# A minibinder against a bacterial nucleoside deaminase

The binder covers one face of a helix near the N-terminus of a bacterial nucleoside deaminase, along with the loop that follows it and a strand and loop at the far end of the sequence shown. This surface mixes leucines and tyrosines with acidic side chains.

Target sequence: MKLSDYEYLTLALEEAEQSLIEGTYPIGAIIVDVDGIVVSKGRNRVFSDCDPTAHAEVDAIRRAGKHLLDVEKKKFSKKKDLTLYTTCDVAGL

Starting binder: SKRMPRIVLTVRREEGRLPRFTVDGEDADGNRERFSVESSDEYEGMQAVLDRAREILREFAARQ

Structure prediction before any mutation:
């Protein structure tokens, strides 16, 4: 069953809070497929992992991993559109 | 037309002023809610905006 956009944003806020607890920027991200399934959750780890590339969106993509890829064919999976929910201005990060 | 709703957290730092923590929310109809707090304690300031962000999202959902 699909959640509302507000409920997915609430999940992203939960990841943001975890980043704050860990001592980094409180930014969270959720990737959802067309059926409403949460594919992955990510959060900012820049200052907690000391990795300047560890943005919440990147973290969510990394954790999606093989759900986005067909490794045997060396292609991206033929999945339908994915939706990214983030607590960050997409233009700002 | 419907938009993707948003919830955005920011911090503004200016020399000689306390840090300002802000949440900006916008629902699918373009209605906006904003909350700011100034605090010398970054954790306390950001936790306050996270708490308000949850309230804003609940209010938006209740309007639907």

At the start, the binder's helix lies along the target's helix from Y6 to L20, and its first strand forms a backbone hydrogen bond with target T87. All structures and binding changes here are computed predictions, not laboratory measurements. Each design modifies the baseline, meaning the best design so far, and its replacements carry forward only if it does better.

## Design 1: positions 27 and 54

Together, D to Q at position 27 and R to D at position 54 are predicted to impair binding severely. In the baseline, D27 on the binder's second strand rests against target Y6, and R54 on its helix forms a salt bridge with target E17. The variant cannot be placed reliably on the target. An aspartate facing E17 may be repelled, but the effects of the two replacements cannot be separated.

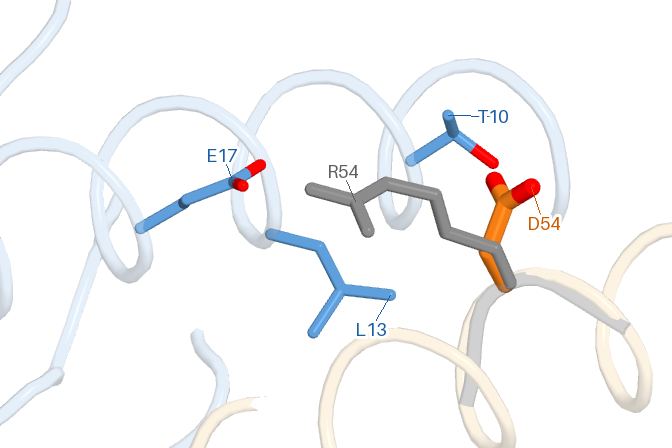
R to D at position 54, with the old side chain in gray, the new one in orange and target T10, L13 and E17 in blue. Throughout, dashed lines are the polar contacts of just the one model drawn; only those that persist from model to model count as bonds in the text.

## Design 2: position 53

A to I at position 53 is predicted to be very harmful. The alanine sits in the binder's helix, directly against target L13, and with isoleucine no dependable complex emerges. The space probably fits a methyl group, so a larger, branched side chain would push the helices apart.

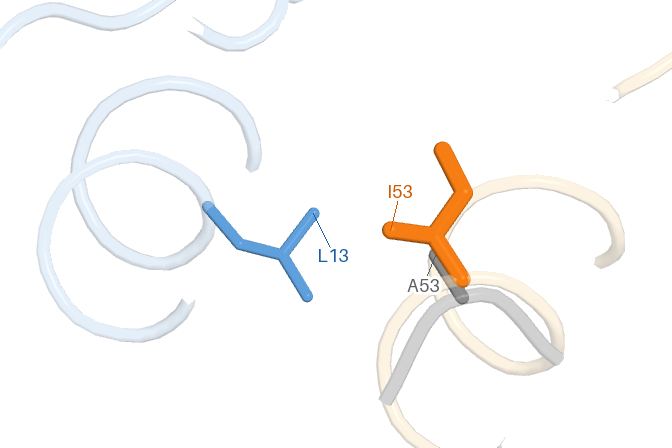
A to I at position 53, beside target L13.

## Design 3: position 8

V to T at position 8, in the first strand, is predicted to be harmless but brings no gain, so valine stays. Both residues lie against target D89. They are similar in shape, and threonine's hydroxyl finds no hydrogen-bond partner on the target.

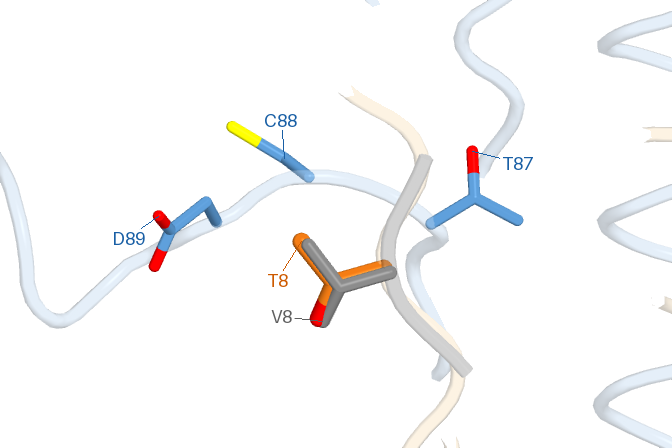
V to T at position 8, with target T87, C88 and D89.

## Design 4: position 47

Q to R at position 47, in the helix, is predicted to improve binding. Glutamine's hydrogen bond to target E17 becomes a salt bridge, and the arginine also leans on target L20. A charged tip on a long aliphatic stem plausibly suits an acid next to a leucine. Although binder I7 loses contact with target L13, this design becomes the baseline.

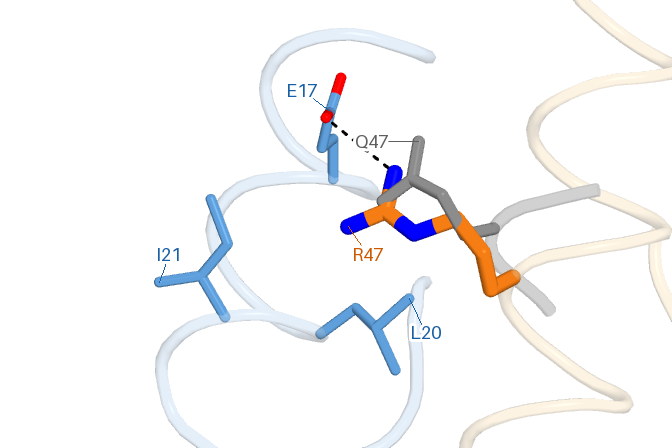
Q to R at position 47, with target E17, L20 and I21.

## Design 5: positions 35 and 50

Combining F to V at position 35 with L to R at position 50 is predicted to impair binding greatly. In the baseline, L50 on the binder's helix nestles among target L13, A16, E17 and L20, while F35 on the third strand has no stable contact with the target. The variant's binding mode is uncertain. Arginine may bury a charge in a largely nonpolar patch, valine may weaken the binder's own fold, or both.

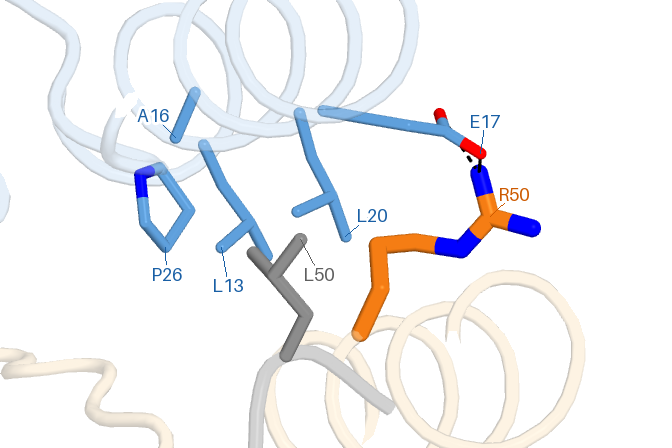
L to R at position 50, with target L13, A16, E17, L20 and P26.

## Design 6: position 5

P to M at position 5, in the loop before the first strand, is predicted to be strongly harmful. Methionine keeps proline's contacts with target D5, Y6 and L9 and adds a backbone hydrogen bond to D5. However, binder I7 leaves target L9, and binder D27 and A28 leave target Y6. New contacts from binder M4 to target T83 and binder L57 to target Y6 apparently do not compensate. Proline's rigid ring may hold this region in place.

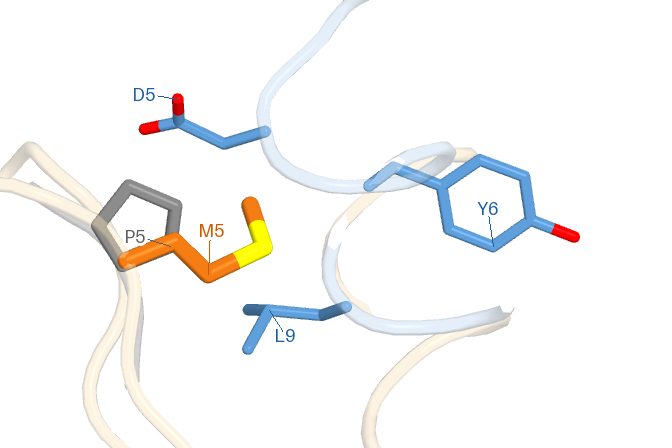
P to M at position 5, with target D5, Y6 and L9.

## Design 7: position 47

The replacement of R to E at position 47 is predicted to impair binding. The salt bridge with target E17 disappears, and glutamate only grazes target L20. Since arginine does better here than either neutral glutamine or negative glutamate, charge complementarity with E17 is a likely explanation. R47 stays.

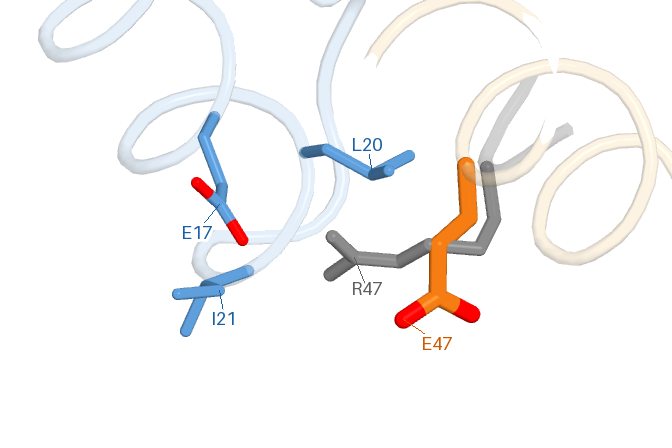
R to E at position 47, near target E17, L20 and I21.

## Design 8: position 5

P to A at position 5 is predicted to be harmful. Alanine still touches target Y6 and gains a backbone hydrogen bond to target D5, but loses proline's packing against target D5 and L9. As with methionine, binder M4 reaches target T83 and binder L57 reaches target Y6. The penalty is smaller than methionine's, perhaps because alanine gives up the ring without adding bulk.

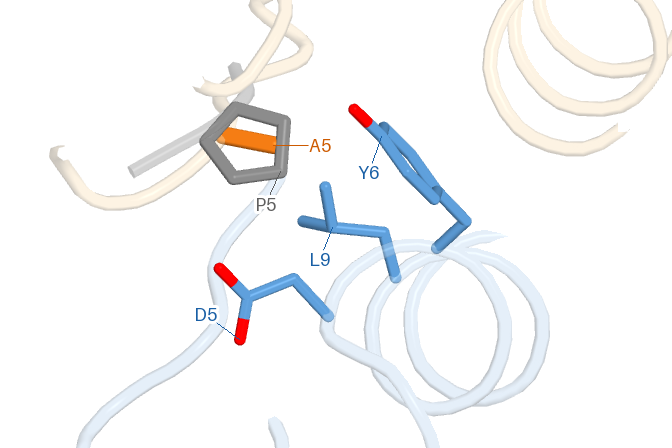
P to A at position 5, beside target D5, Y6 and L9.

## Design 9: position 60

Near the end of the helix, F to V at position 60 is predicted to impair binding sharply. Both side chains meet target Y6, but with valine binder I7 loses target L9. Short, beta-branched valine probably covers the tyrosine ring less well, and it is generally less favorable in a helix.

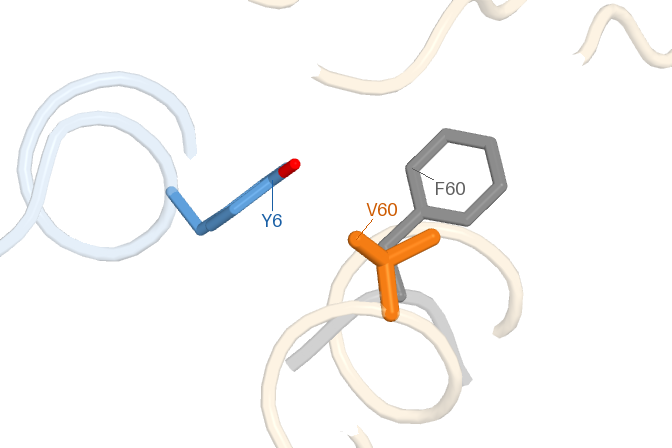
F to V at position 60, beside target Y6.

## Design 10: position 60

With F to M at position 60, predicted binding is essentially unchanged, and the baseline keeps phenylalanine. Methionine preserves the contact with target Y6. Set beside the valine result, this suggests that the position needs a nonpolar side chain with enough reach, which need not be aromatic.

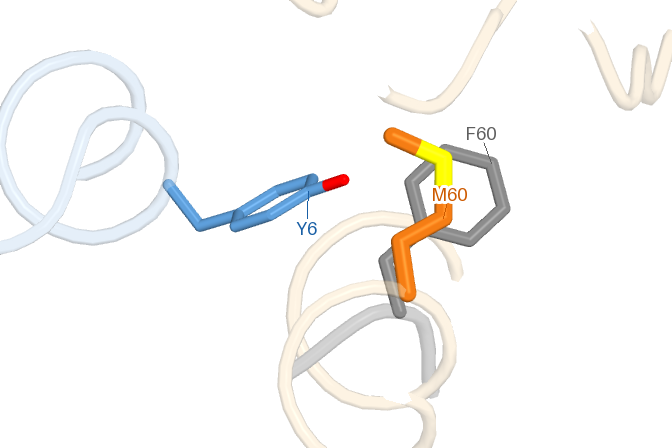
F to M at position 60, with target Y6.

## Design 11: positions 5 and 28

Two loop replacements, P to K at position 5 and A to V at position 28, are together predicted to be very harmful. Proline's packing on target D5, Y6 and L9 and alanine's backbone hydrogen bond to Y6 vanish, and neither new residue settles on the target. Binder M4 also loses target Y85, and binder D27 loses target Y6. Instead, binder K2 meets target Y6 and binder R3 forms a salt bridge with target D5. The binder's N-terminal loop seems to rearrange, which fits the other proline replacements, though valine may contribute.

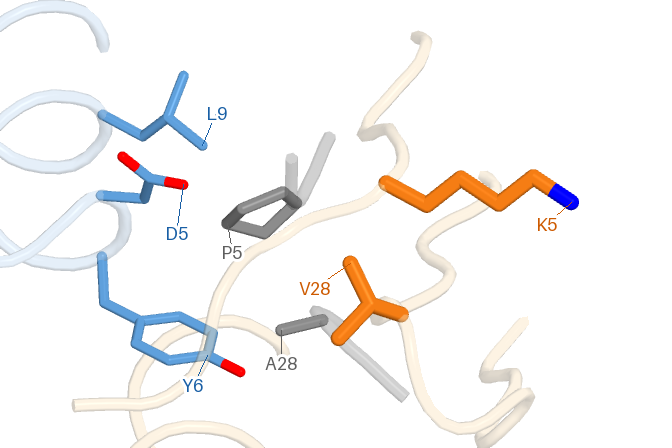
P to K at position 5 and A to V at position 28, with target D5, Y6 and L9.

## Design 12: position 43

Y to W at position 43, in the helix, is predicted to impair binding severely. Tryptophan keeps tyrosine's contact with target L20 and extends to target I21, while binder M4 gains target T83. These contacts do not explain the loss, but they show that touching more of the target need not help.

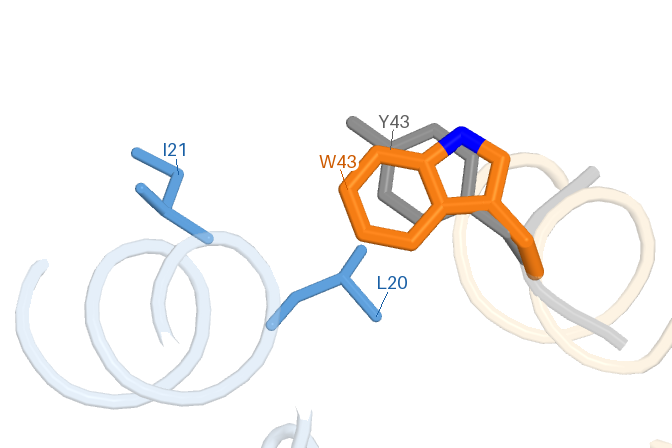
Y to W at position 43, with target L20 and I21.

## Design 13: positions 9 and 28

Pairing L to V at position 9 with A to L at position 28 is predicted to be harmful. The backbone hydrogen bonds from these positions, to target T87 and Y6 respectively, both survive. Binder M4 gains contact with target T83, and binder R13 hydrogen-bonds to target Y25. The contacts reveal no cause, and neither replacement can be singled out.

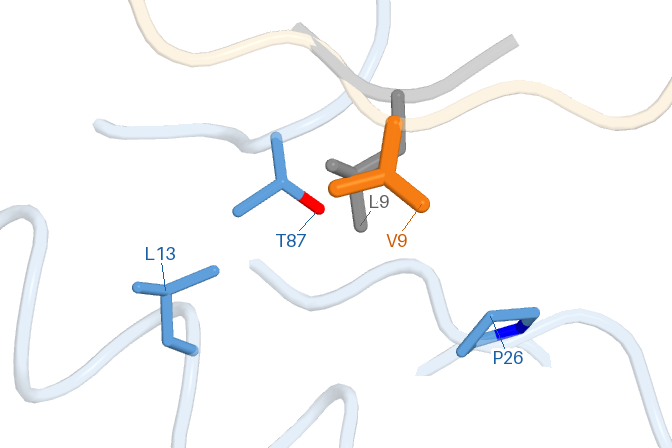
L to V at position 9, with target L13, P26 and T87.

## Design 14: position 5

P to V at position 5 is predicted to impair binding greatly. Like proline, valine touches target D5, Y6 and L9, yet binder M4 loses target Y85 and binder I7 loses target L9. Valine is close to proline in size, so proline's advantage probably lies in how it constrains the backbone and positions its neighbors.

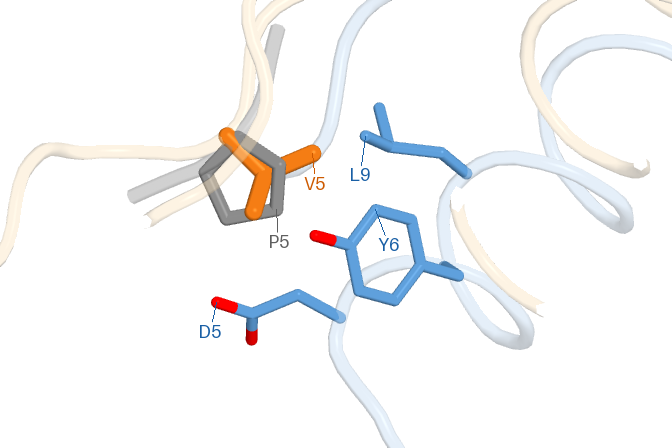
P to V at position 5, near target D5, Y6 and L9.

## Design 15: position 28

A to H at position 28 is predicted to be neutral, and alanine stays. Histidine retains the backbone hydrogen bond to target Y6, adds a hydrogen bond to target D5 and lies against both. The added interactions may only repay the cost of taking polar groups out of water.

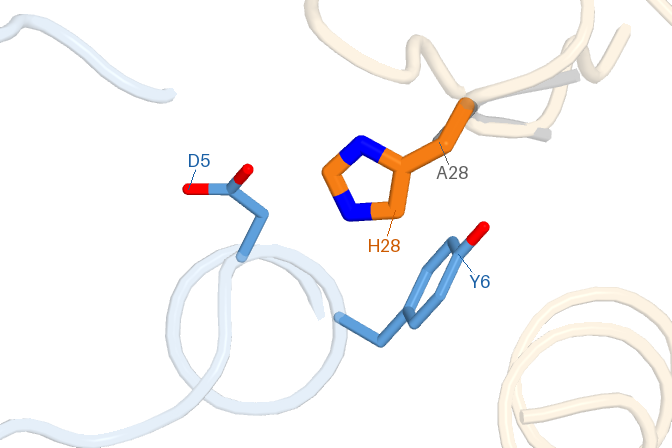
A to H at position 28, with target D5 and Y6.

## Design 16: position 27

On the second strand, D to W at position 27 is predicted to be highly harmful. Tryptophan contacts target Y6 as aspartate does, but binder I7 comes away from target L9. Binder P5, A28 and F60 also surround that tyrosine, so a bulky indole may crowd the site and shift the nearby packing.

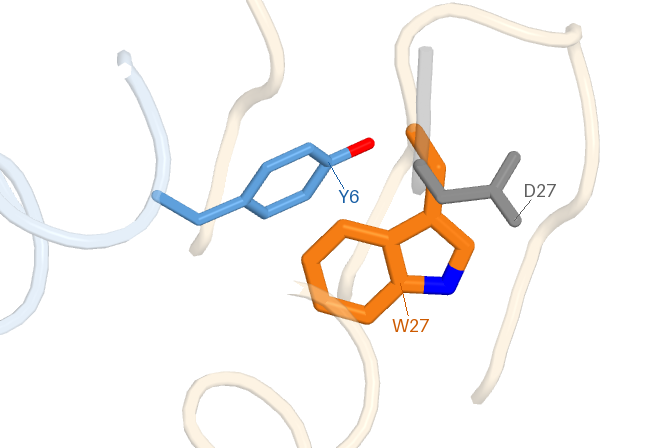
D to W at position 27, beside target Y6.

## Design 17: position 54

R to F at position 54 is predicted to be helpful. The position trades its salt bridge with target E17 for packing against target T10, L13 and E14, and binder I7 regains target L13. The ring plausibly covers the leucine and the nonpolar parts of its neighbors, while binder R47 remains available to pair with E17. F54 joins R47 in the baseline.

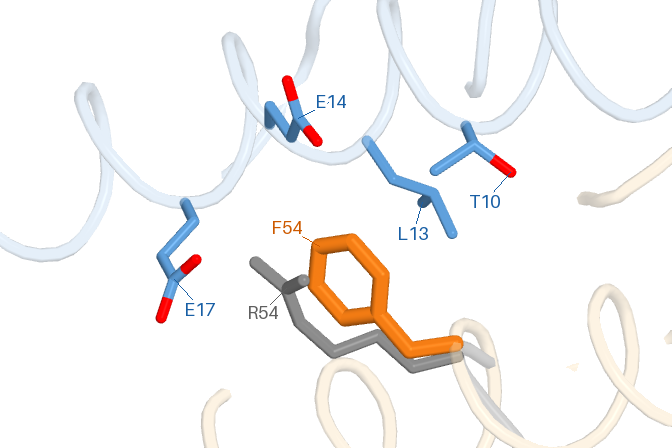
R to F at position 54, with target T10, L13, E14 and E17.

## Design 18: positions 8 and 46

Made together, V to H at position 8 and M to Q at position 46 are predicted to improve binding, and both enter the baseline. Where valine simply rests on target D89, histidine also hydrogen-bonds to it and touches target C88. In the helix, glutamine keeps methionine's contacts with target L20 and P26 but loses target Y25. The hydrogen bond to an acidic residue is a plausible source of the gain, but neither replacement is tested alone.

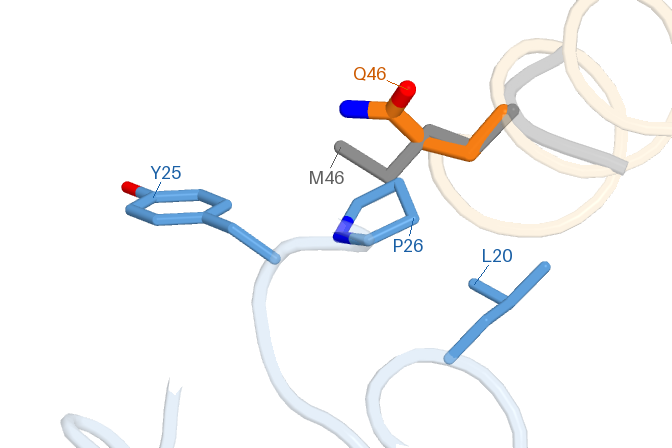
M to Q at position 46, with target L20, Y25 and P26.

## Design 19: position 7

I to F at position 7, in the first strand, is predicted to impair binding. Isoleucine fits against target L9 and L13, whereas phenylalanine only brushes target T86, T87, C88 and D89. The ring is probably too large for the space beside the leucines and turns away from them. I7 stays.

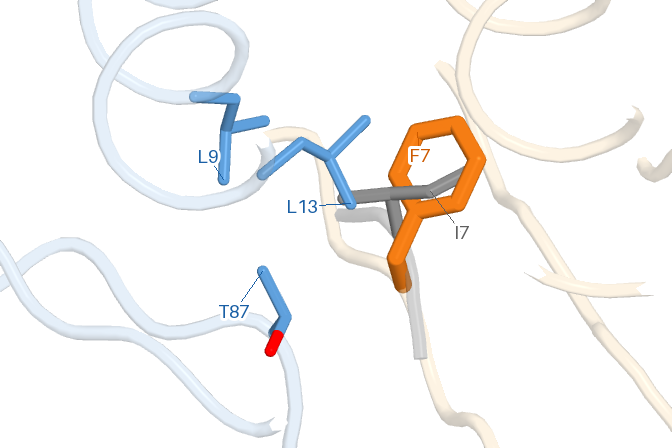
I to F at position 7, with target L9, L13 and T87.

## The final design

The best design overall is design 18: SKRMPRIHLTVRREEGRLPRFTVDGEDADGNRERFSVESSDEYEGQRAVLDRAFEILREFAARQ

It carries V to H at position 8, M to Q at position 46, Q to R at position 47 and R to F at position 54. It is predicted to bind far better than the starting binder, and its interface is modelled with confidence.

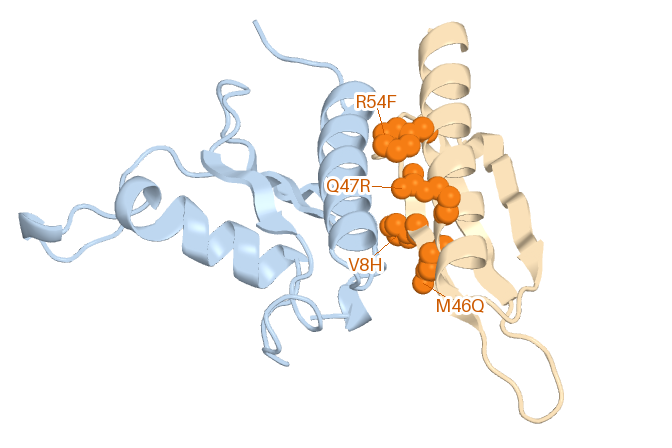
The whole final complex, with the target in pale blue, the binder in pale orange and the side chains that differ from the start as orange spheres.

## What this target wants from a binder

The predictions favor a closely fitted nonpolar surface over target L9, T10 and L13, supplied by binder I7, A53, F54 and L57, with L50 alongside. Size matters here: alanine does much better than isoleucine at position 53, and isoleucine better than phenylalanine at 7, while 54 benefits from an aromatic ring. Target E17 favors a positive partner at position 47, and binder Y43, Q46 and R47 cover target L20.

Around target Y6, the predictions favor proline at binder position 5 and a long nonpolar side chain, phenylalanine or methionine, at 60. Position 28 bonds through its backbone and accepts alanine or histidine. Along the first strand, binder L9 pairs its backbone with target T87, and histidine at position 8 offers target D89 a hydrogen bond, though its benefit is seen only together with Q46.

The predictions argue against replacing P5, shortening position 60 to valine, placing an acid at 47, or putting tryptophan at 27 or 43. Arginine at 50 and aspartate at 54 are also suspect, although each appears only with another replacement. Several of the most harmful replacements keep their own contacts while binder I7 loses target L9, so a new side chain is best judged by its neighbors' packing as well as its own.